# Fitting a nanobody to a Flavobacterium OB-fold protein

The nanobody covers a patch of strands and loops, edged by a helix, on an OB-fold nucleic acid binding domain-containing protein from Flavobacterium. Aromatic side chains lie here among lysines, glutamates and asparagines.

Target sequence: MKNVFFLLIMLTALKSFSQDTIPTSRAKEFIGKEVWVRGTVASVKQATAENNVAYINVDKSFPDNVFTVVINTKYAQRLKLNLAAAKGKKILVKGKITVEKNNGQTPQIFNPTQIQIK

Starting nanobody: QVQLVESGGGLVQPGGSLRLSCAASGFTFSEYFMSWVRQAPGEGFEWVSSITSSGYTYDGDSAKGRFTTSRDDAKNTLYLQMSNLQPEDTGVYYCATSTYSYYQDAKDSWGQGTQVTVSS

Structure prediction before any mutation:
Amino acid sequence: MKNVFFLLIMLTALKSFSQDTIPTSRAKEFIGKEVWVRGTVASVKQATAENNVAYINVDKSFPDNVFTVVINTKYAQRLKLNLAAAKGKKILVKGKITVEKNNGQTPQIFNPTQIQIK
Amino acid sequence: QVQLVESGGGLVQPGGSLRLSCAASGFTFSEYFMSWVRQAPGEGFEWVSSITSSGYTYDGDSAKGRFTTSRDDAKNTLYLQMSNLQPEDTGVYYCATSTYSYYQDAKDSWGQGTQVTVSS
Repeated sequence: MKNVFFLLIMLTALKSFSQDTIPTSRAKEFIGKEVWVRGTVASVKQATAENNVAYINVDKSFPDNVFTVVINTKYAQRLKLNLAAAKGKKILVKGKITVEKNNGQTPQIFNPTQIQIK
Repeated sequence: QVQLVESGGGLVQPGGSLRLSCAASGFTFSEYFMSWVRQAPGEGFEWVSSITSSGYTYDGDSAKGRFTTSRDDAKNTLYLQMSNLQPEDTGVYYCATSTYSYYQDAKDSWGQGTQVTVSS
């Protein structure tokens, strides 16, 4: 009984960890802010090895892009992210939201401080 | 058409310093993140650093504590200030960006590179 109650508290704490996350539809409201963003991976596009970046579109992809994670592939490898299998999985990401013309001014996080793809 | 032209490379002794420049044209430089990438002889490309349009920098492992990336949007120029250079920093240094396409394909733009040689 005591151990089951403690396990339930731990599960509740894990859900509460995401309490200040925003959906991708609100990302443009937080440009310049460090926030947690939640969604589902819609597509992953990788640049050539020479550029060393990947674009992870969340919830929607071209032409309806709403939020993108831009990540150097070497950084993603250090984080042990499986980008090839990411499409359709849930993503939770923390970082500063910026806009760059590289991605059509779609709100983005470059090299997030926290990222989970499950 | 996007053009990127690196300059400022040369021969320097260990412990020395160089400042690399990258002149950009053919796009709205101030709205793009930019990267420095290098290639040592016989090696693959290594990401050195990146800088966002708002000036936030991200450093690769080789750059931390020794290299500073900056941009001058009025001059359409990207800079890499390198200090405490060591022989393992020898290589060709490229400035680069990727651009969004209609189909979300990344499209790479690179300069011709500038040679940095660190030797006694």

All structures and outcomes here come from computation, and none from experiment. Numbering runs sequentially along each chain and follows no antibody scheme. Swaps are always in the binder, each made on the best design so far.

## 1. D108Y

In CDR3, D108 hydrogen-bonds to target T48, touches N51 and lies near E50. What happens with tyrosine there?

The swap is predicted to be beneficial and is kept. Y108 retains only the target N51 contact, so relief from repulsion by E50 probably outweighs the lost hydrogen bond.

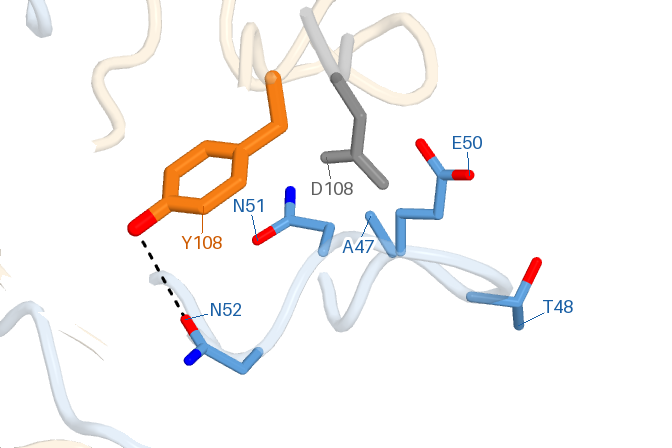
D108Y near target T48, E50 and N51, with the old side chain gray, the new one orange and target residues blue. Throughout, dashed lines are the polar contacts of just the one model drawn; some don't hold up in repeat predictions, and the text doesn't count them.

## 2. F33M, S98H and Y102E

CDR1's F33 rests against target E100 and F110. Both it and CDR3's S98 form backbone hydrogen bonds to target N102, while binder Y102 grazes target K45. How do methionine at 33, histidine at 98 and glutamate at 102 fare together?

The modelled interface improves, and all three carry forward. M33 keeps the old contacts and adds a backbone bond to target E100. H98 keeps its backbone bond, meets target V53 and hydrogen-bonds to Y55, while E102 reaches target F62. Binder T52 and Y100 also gain contact with target E100 and K45, respectively. Fuller coverage may explain the gain, but no single swap can be credited.

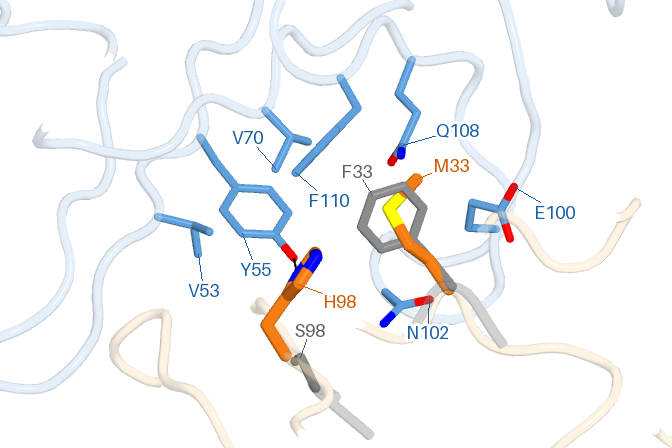
F33M and S98H with target V53, Y55, E100, N102 and F110.

## 3. Y32L

Y32 in CDR1 lies against target K101 and N102. Can leucine stand in?

The design ranks far worse. L32 touches the same residues, so contacts alone do not explain this. A flat ring may fit this loop better than a branched chain.

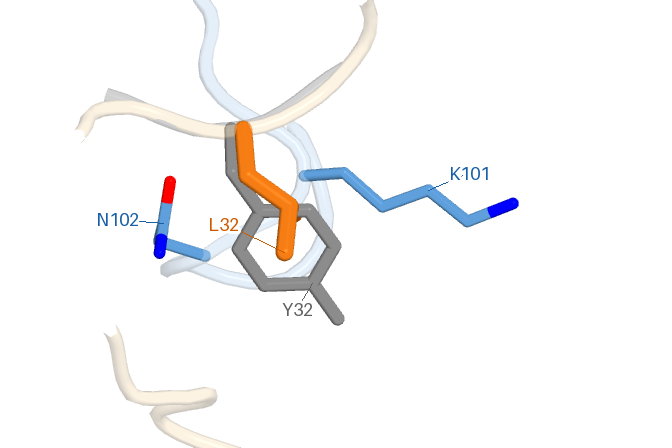
Y32L beside target K101 and N102.

## 4. T52L

CDR2's T52 touches target E100. What does the larger leucine do?

The predicted effect is negative, although L52 adds target T98 and binder H98 settles against target Y55. A greasy group may be a poor neighbor for the charge on target E100.

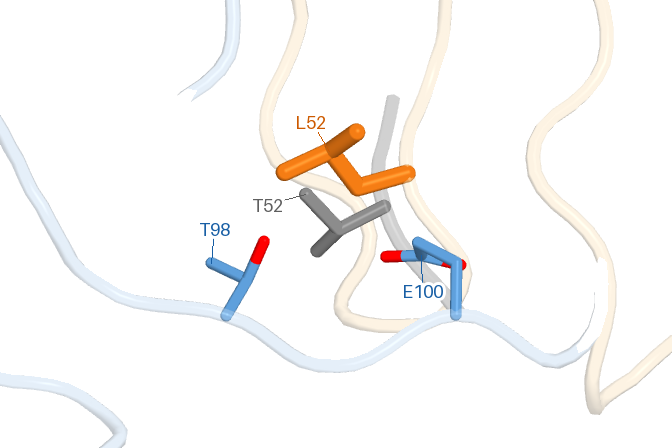
T52L with target T98 and E100.

## 5. S50M, T52R and Y100F

In CDR2, S50 meets target F110 and T52 meets target E100. CDR3's Y100 lies against target K45 and Y55, hydrogen-bonds to N57 and pairs backbones with N102. What follows from these three swaps?

They are computed to be strongly unfavorable, leaving no reliable binding arrangement. Crowding in CDR2 or loss of the tyrosine hydroxyl could contribute, but the effects cannot be separated.

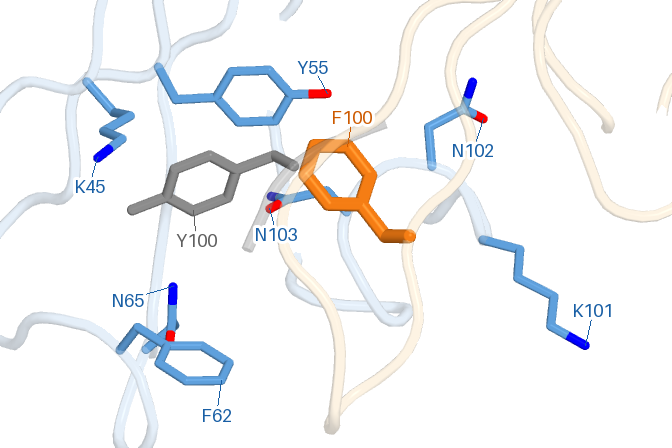
Y100F laid onto the earlier design's pose, near target K45, Y55 and N102.

## 6. Y58V

Y58 in CDR2 leans on target F110. How does valine compare?

It ranks worse. V58 still reaches target F110 but probably covers that ring less well. Elsewhere, binder D105 loses a salt bridge to target K45.

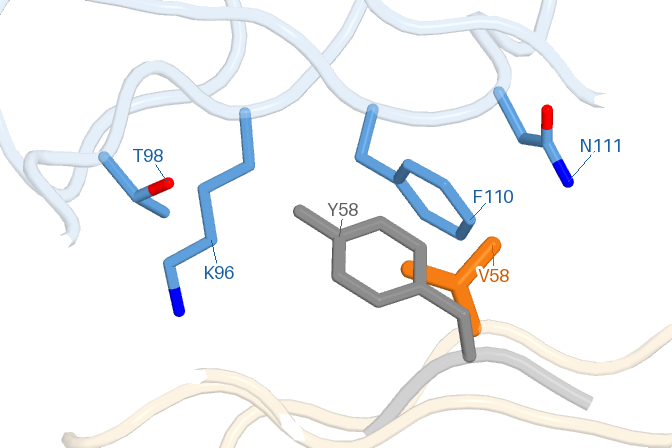
Y58V near target K96, T98, F110 and N111.

## 7. A106S

CDR3's A106 touches target Y55 and bonds through its backbone to target N51. Does adding a hydroxyl matter?

The swap is predicted to be neutral, and alanine stays. S106 merely brushes target K45, and binder D105 loses its salt bridge to that lysine. These losses leave the unchanged ranking unexplained.

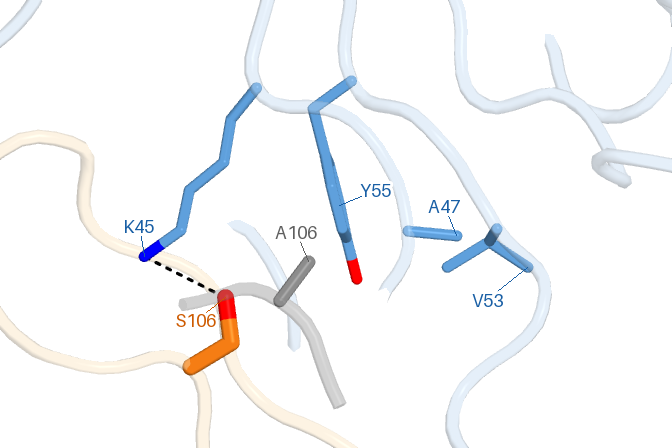
A106S among target K45, A47, V53 and Y55.

## 8. Y32R

Y32 still rests on target K101 and N102. What if it becomes arginine?

The modelled interface deteriorates sharply, and the binder cannot be placed with confidence. A positive charge near target K101 may compound the loss of the ring.

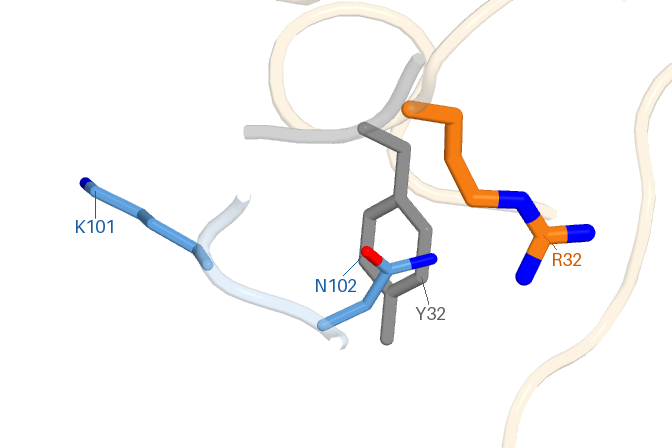
Y32R with target K101 and N102.

## 9. T97Q

T97 in CDR3 hydrogen-bonds to target N102. How does glutamine, also polar but longer, fare?

It is predicted to be strongly deleterious, and no dependable complex emerges. A flexible amide may fit poorly here, though there are no contacts to check this against.

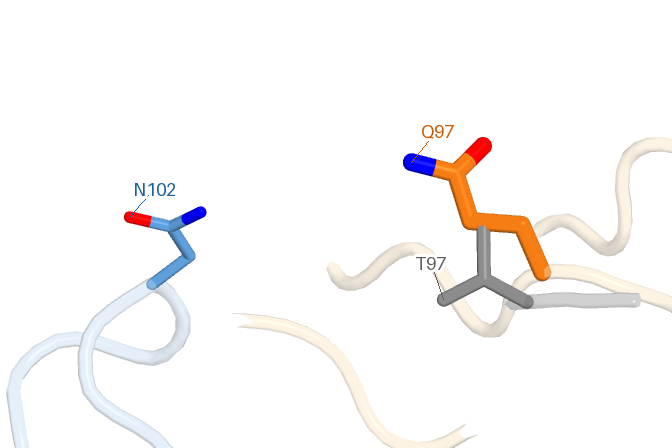
T97Q beside target N102.

## 10. K107T

CDR3's K107 only skims target N51. What does a short, uncharged threonine change?

The design ranks about the same and is not kept. T107 remains just as peripheral, which probably explains the tolerance. Binder Y100 trades target K45 for N103, and binder Q104 gains target F62.

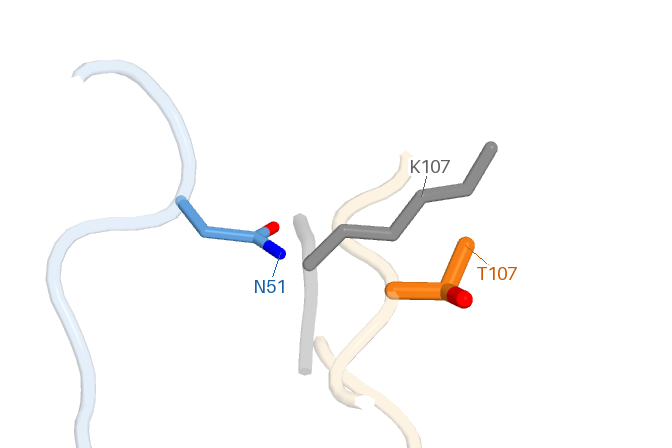
K107T beside target N51.

## 11. K107Y

With K107 still at the fringe of target N51, what does a tyrosine ring do?

The predicted effect is neutral, so lysine stays. Binder H98 gains packing against target Y55, but Y107 hardly reaches target N51, suggesting that this side chain contributes little.

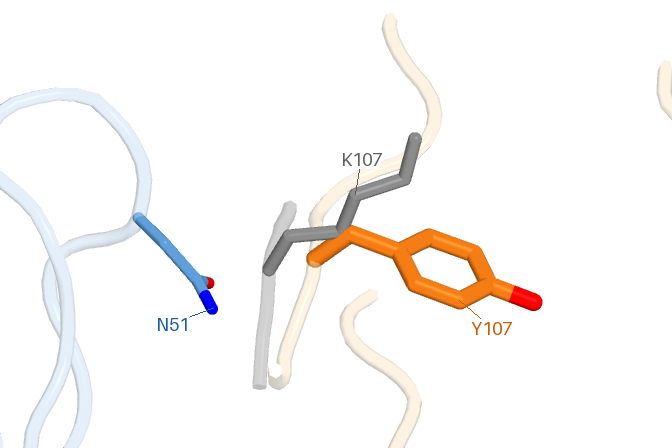
K107Y beside target N51.

## 12. A106I

A106 has its contact with target Y55 and its backbone bond to N51. What comes of the bulkier isoleucine?

The swap is computed to be favorable and joins the best design so far. I106 gives up the bond but spans target K45, A47, V53 and Y55. It likely fills a largely nonpolar patch that alanine and serine are too small to cover.

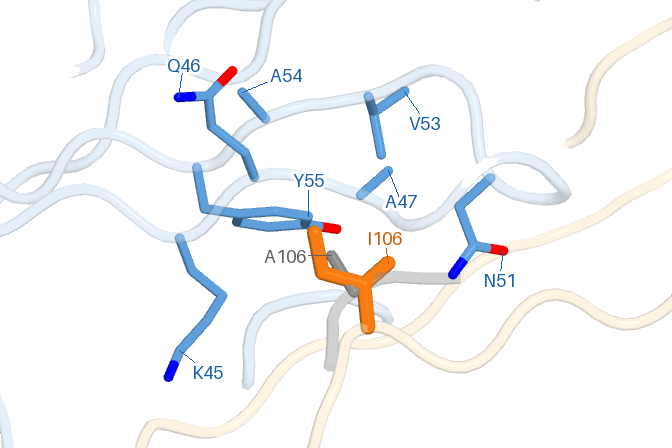
A106I among target K45, A47, V53 and Y55.

## 13. T97I

T97 hydrogen-bonds to target N102. Can isoleucine, similarly branched but nonpolar, replace it?

This design ranks far worse. I97 makes no lasting target contact, and binder Y100 loses target K45. The missing bond may matter, or the larger branched group may disturb CDR3.

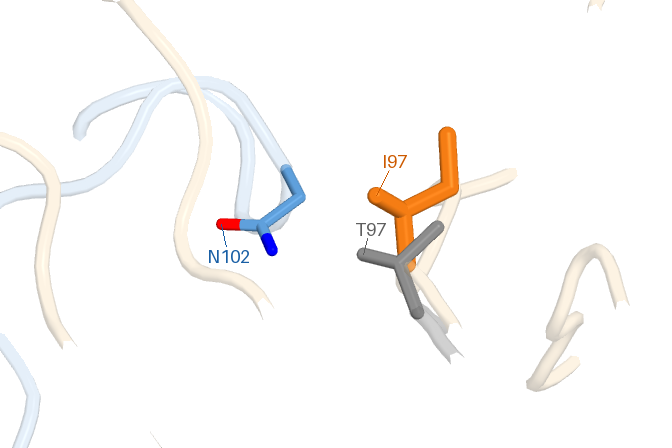
T97I beside target N102.

## 14. Y56G

CDR2's Y56 lies along target K96. What happens without its side chain?

The modelled interface deteriorates. G56 has no steady hold on the target, suggesting that the ring provides useful packing against the lysine's hydrocarbon stem.

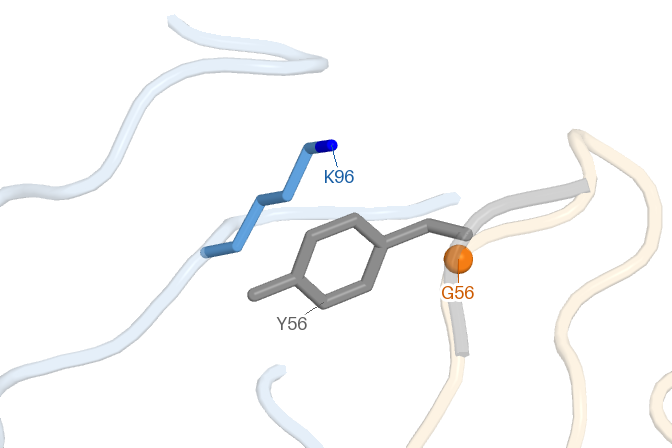
Y56G beside target K96.

## 15. Y56R, T99V and Y108L

Y56 touches target K96, and CDR3's T99 grazes target Y55 and N102. Y108 meets target N51 and hydrogen-bonds to N52. How does this combination fare?

It is computed to be unfavorable, although binder M33 gains a backbone bond to target E100. R56 still touches target K96 but brings a like charge close, V99 brushes target N102, and L108 keeps only target N51. Repulsion is a plausible cause, but it is not isolated.

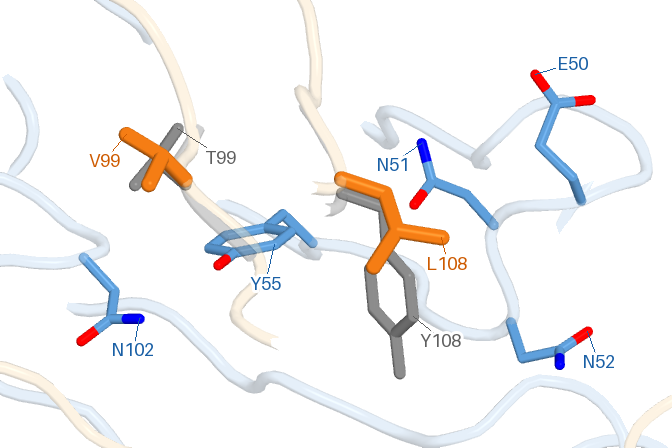
Y108L and T99V with target N51, N52, Y55 and N102.

## 16. Y108N

Y108 contacts target N51 and bonds to N52. What does the smaller asparagine do?

The swap is predicted to be neutral, and tyrosine stays. N108 keeps target N51 and bonds to the backbone of E50. Binder H98 and T99 gain backbone bonds to target Y55, and T99 settles against target N102. Meanwhile, binder T97 loses its bond, and I106 loses target K45 and Y55. Shedding aspartate's charge may matter more at 108 than having a ring.

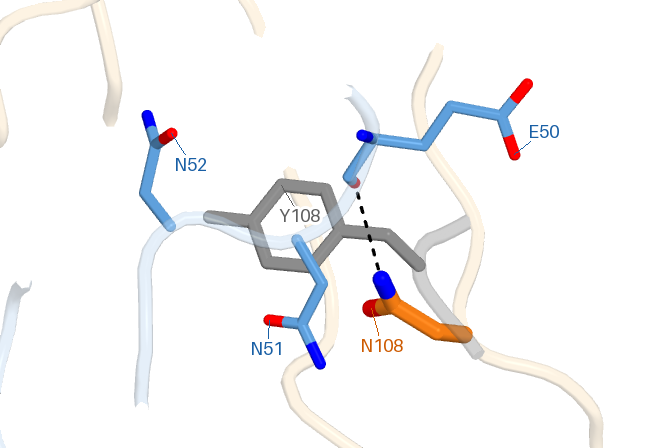
Y108N with target E50, N51 and N52.

## 17. T97F

T97 retains its hydrogen bond to target N102 in the best design so far. What does phenylalanine do here?

The predicted effect is positive, and the swap is kept. The contacts do not explain it: F97 only grazes target N102, and binder Y108 loses its bond to target N52. Perhaps the ring supports CDR3 in a way that glutamine and isoleucine cannot.

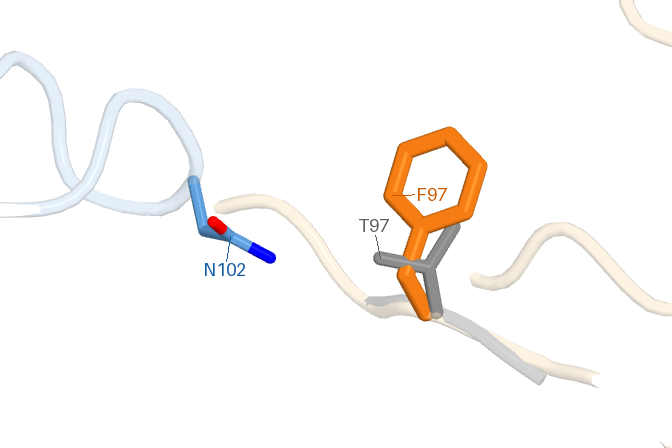
T97F beside target N102.

## 18. Y32N

Y32 sits against target K101 and N102. How does a small amide compare?

The design ranks worse, even though N32 keeps both contacts and adds a hydrogen bond to the backbone of target N102. That bond may only partly repay the loss of the ring's broad surface.

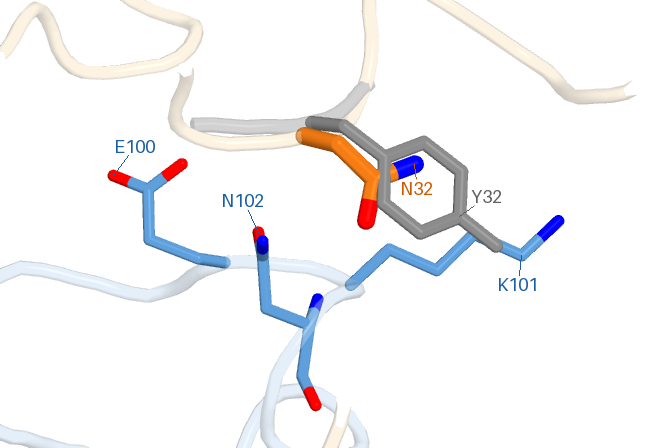
Y32N with target E100, K101 and N102.

## 19. Y58I, H98K and T99R

Y58 touches target F110, and T99 touches target N102. H98 rests on target V53 and Y55 and bonds to Y55 and N102. What results from swapping all three?

The combination is predicted to be strongly deleterious and yields no trustworthy placement. Lost ring contacts or adjacent positive charges in CDR3 could be responsible, but no swap can be singled out.

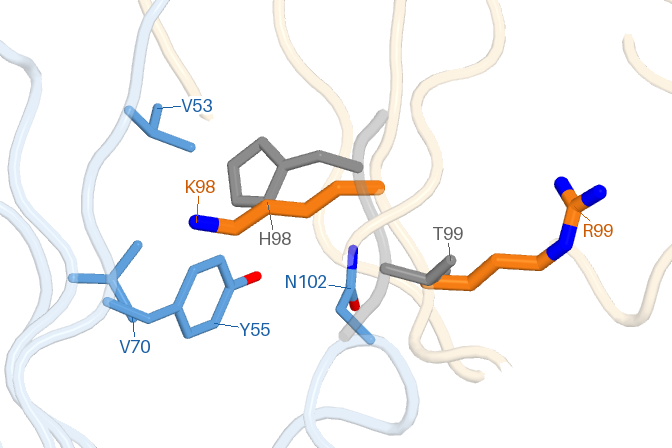
H98K and T99R laid onto the earlier design's pose, near target V53, Y55, V70 and N102.

## What this target wants from a binder

Design 17 is the best overall, carrying F33M, T97F, S98H, Y102E, A106I and D108Y. It ranks far better than the start, and its interface is predicted with confidence.

Final nanobody: QVQLVESGGGLVQPGGSLRLSCAASGFTFSEYMMSWVRQAPGEGFEWVSSITSSGYTYDGDSAKGRFTTSRDDAKNTLYLQMSNLQPEDTGVYYCAFHTYSEYQDIKYSWGQGTQVTVSS

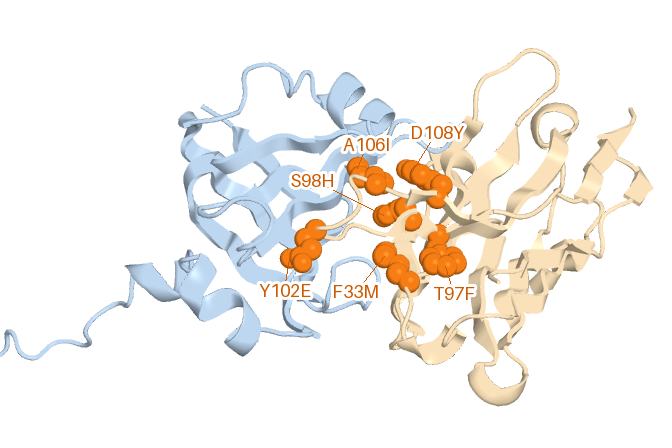
The whole final complex, with the target pale blue, the binder pale orange and side chains that differ from the start as orange spheres.

The predictions favor a binder that grips the target's E100–N102 loop through backbone hydrogen bonds from E31, M33, S53, H98 and Y100. Beside that loop, tyrosine at binder position 32 outranks every replacement tried, and threonine suits 52 better than leucine does.

On the strands, they favor broad packing: Y56 against target K96, Y58 against target F110, and H98, Y100 and the nonpolar I106 around target Y55. The framework adds W47 on target N72 and F110 and a salt bridge from D61 to target R78, though neither position is varied. M33, H98 and E102 are supported only as a group.

Binder position 108 does well with uncharged tyrosine or asparagine, while 107 tolerates both changes tried. Position 97 favors phenylalanine for unclear reasons, and strongly disfavors glutamine and isoleucine.

The predictions argue against removing the rings at 32, 56 and 58, and probably against placing like charges near target E50, K96 or K101. An added contact or hydrogen bond does not by itself make a design rank better.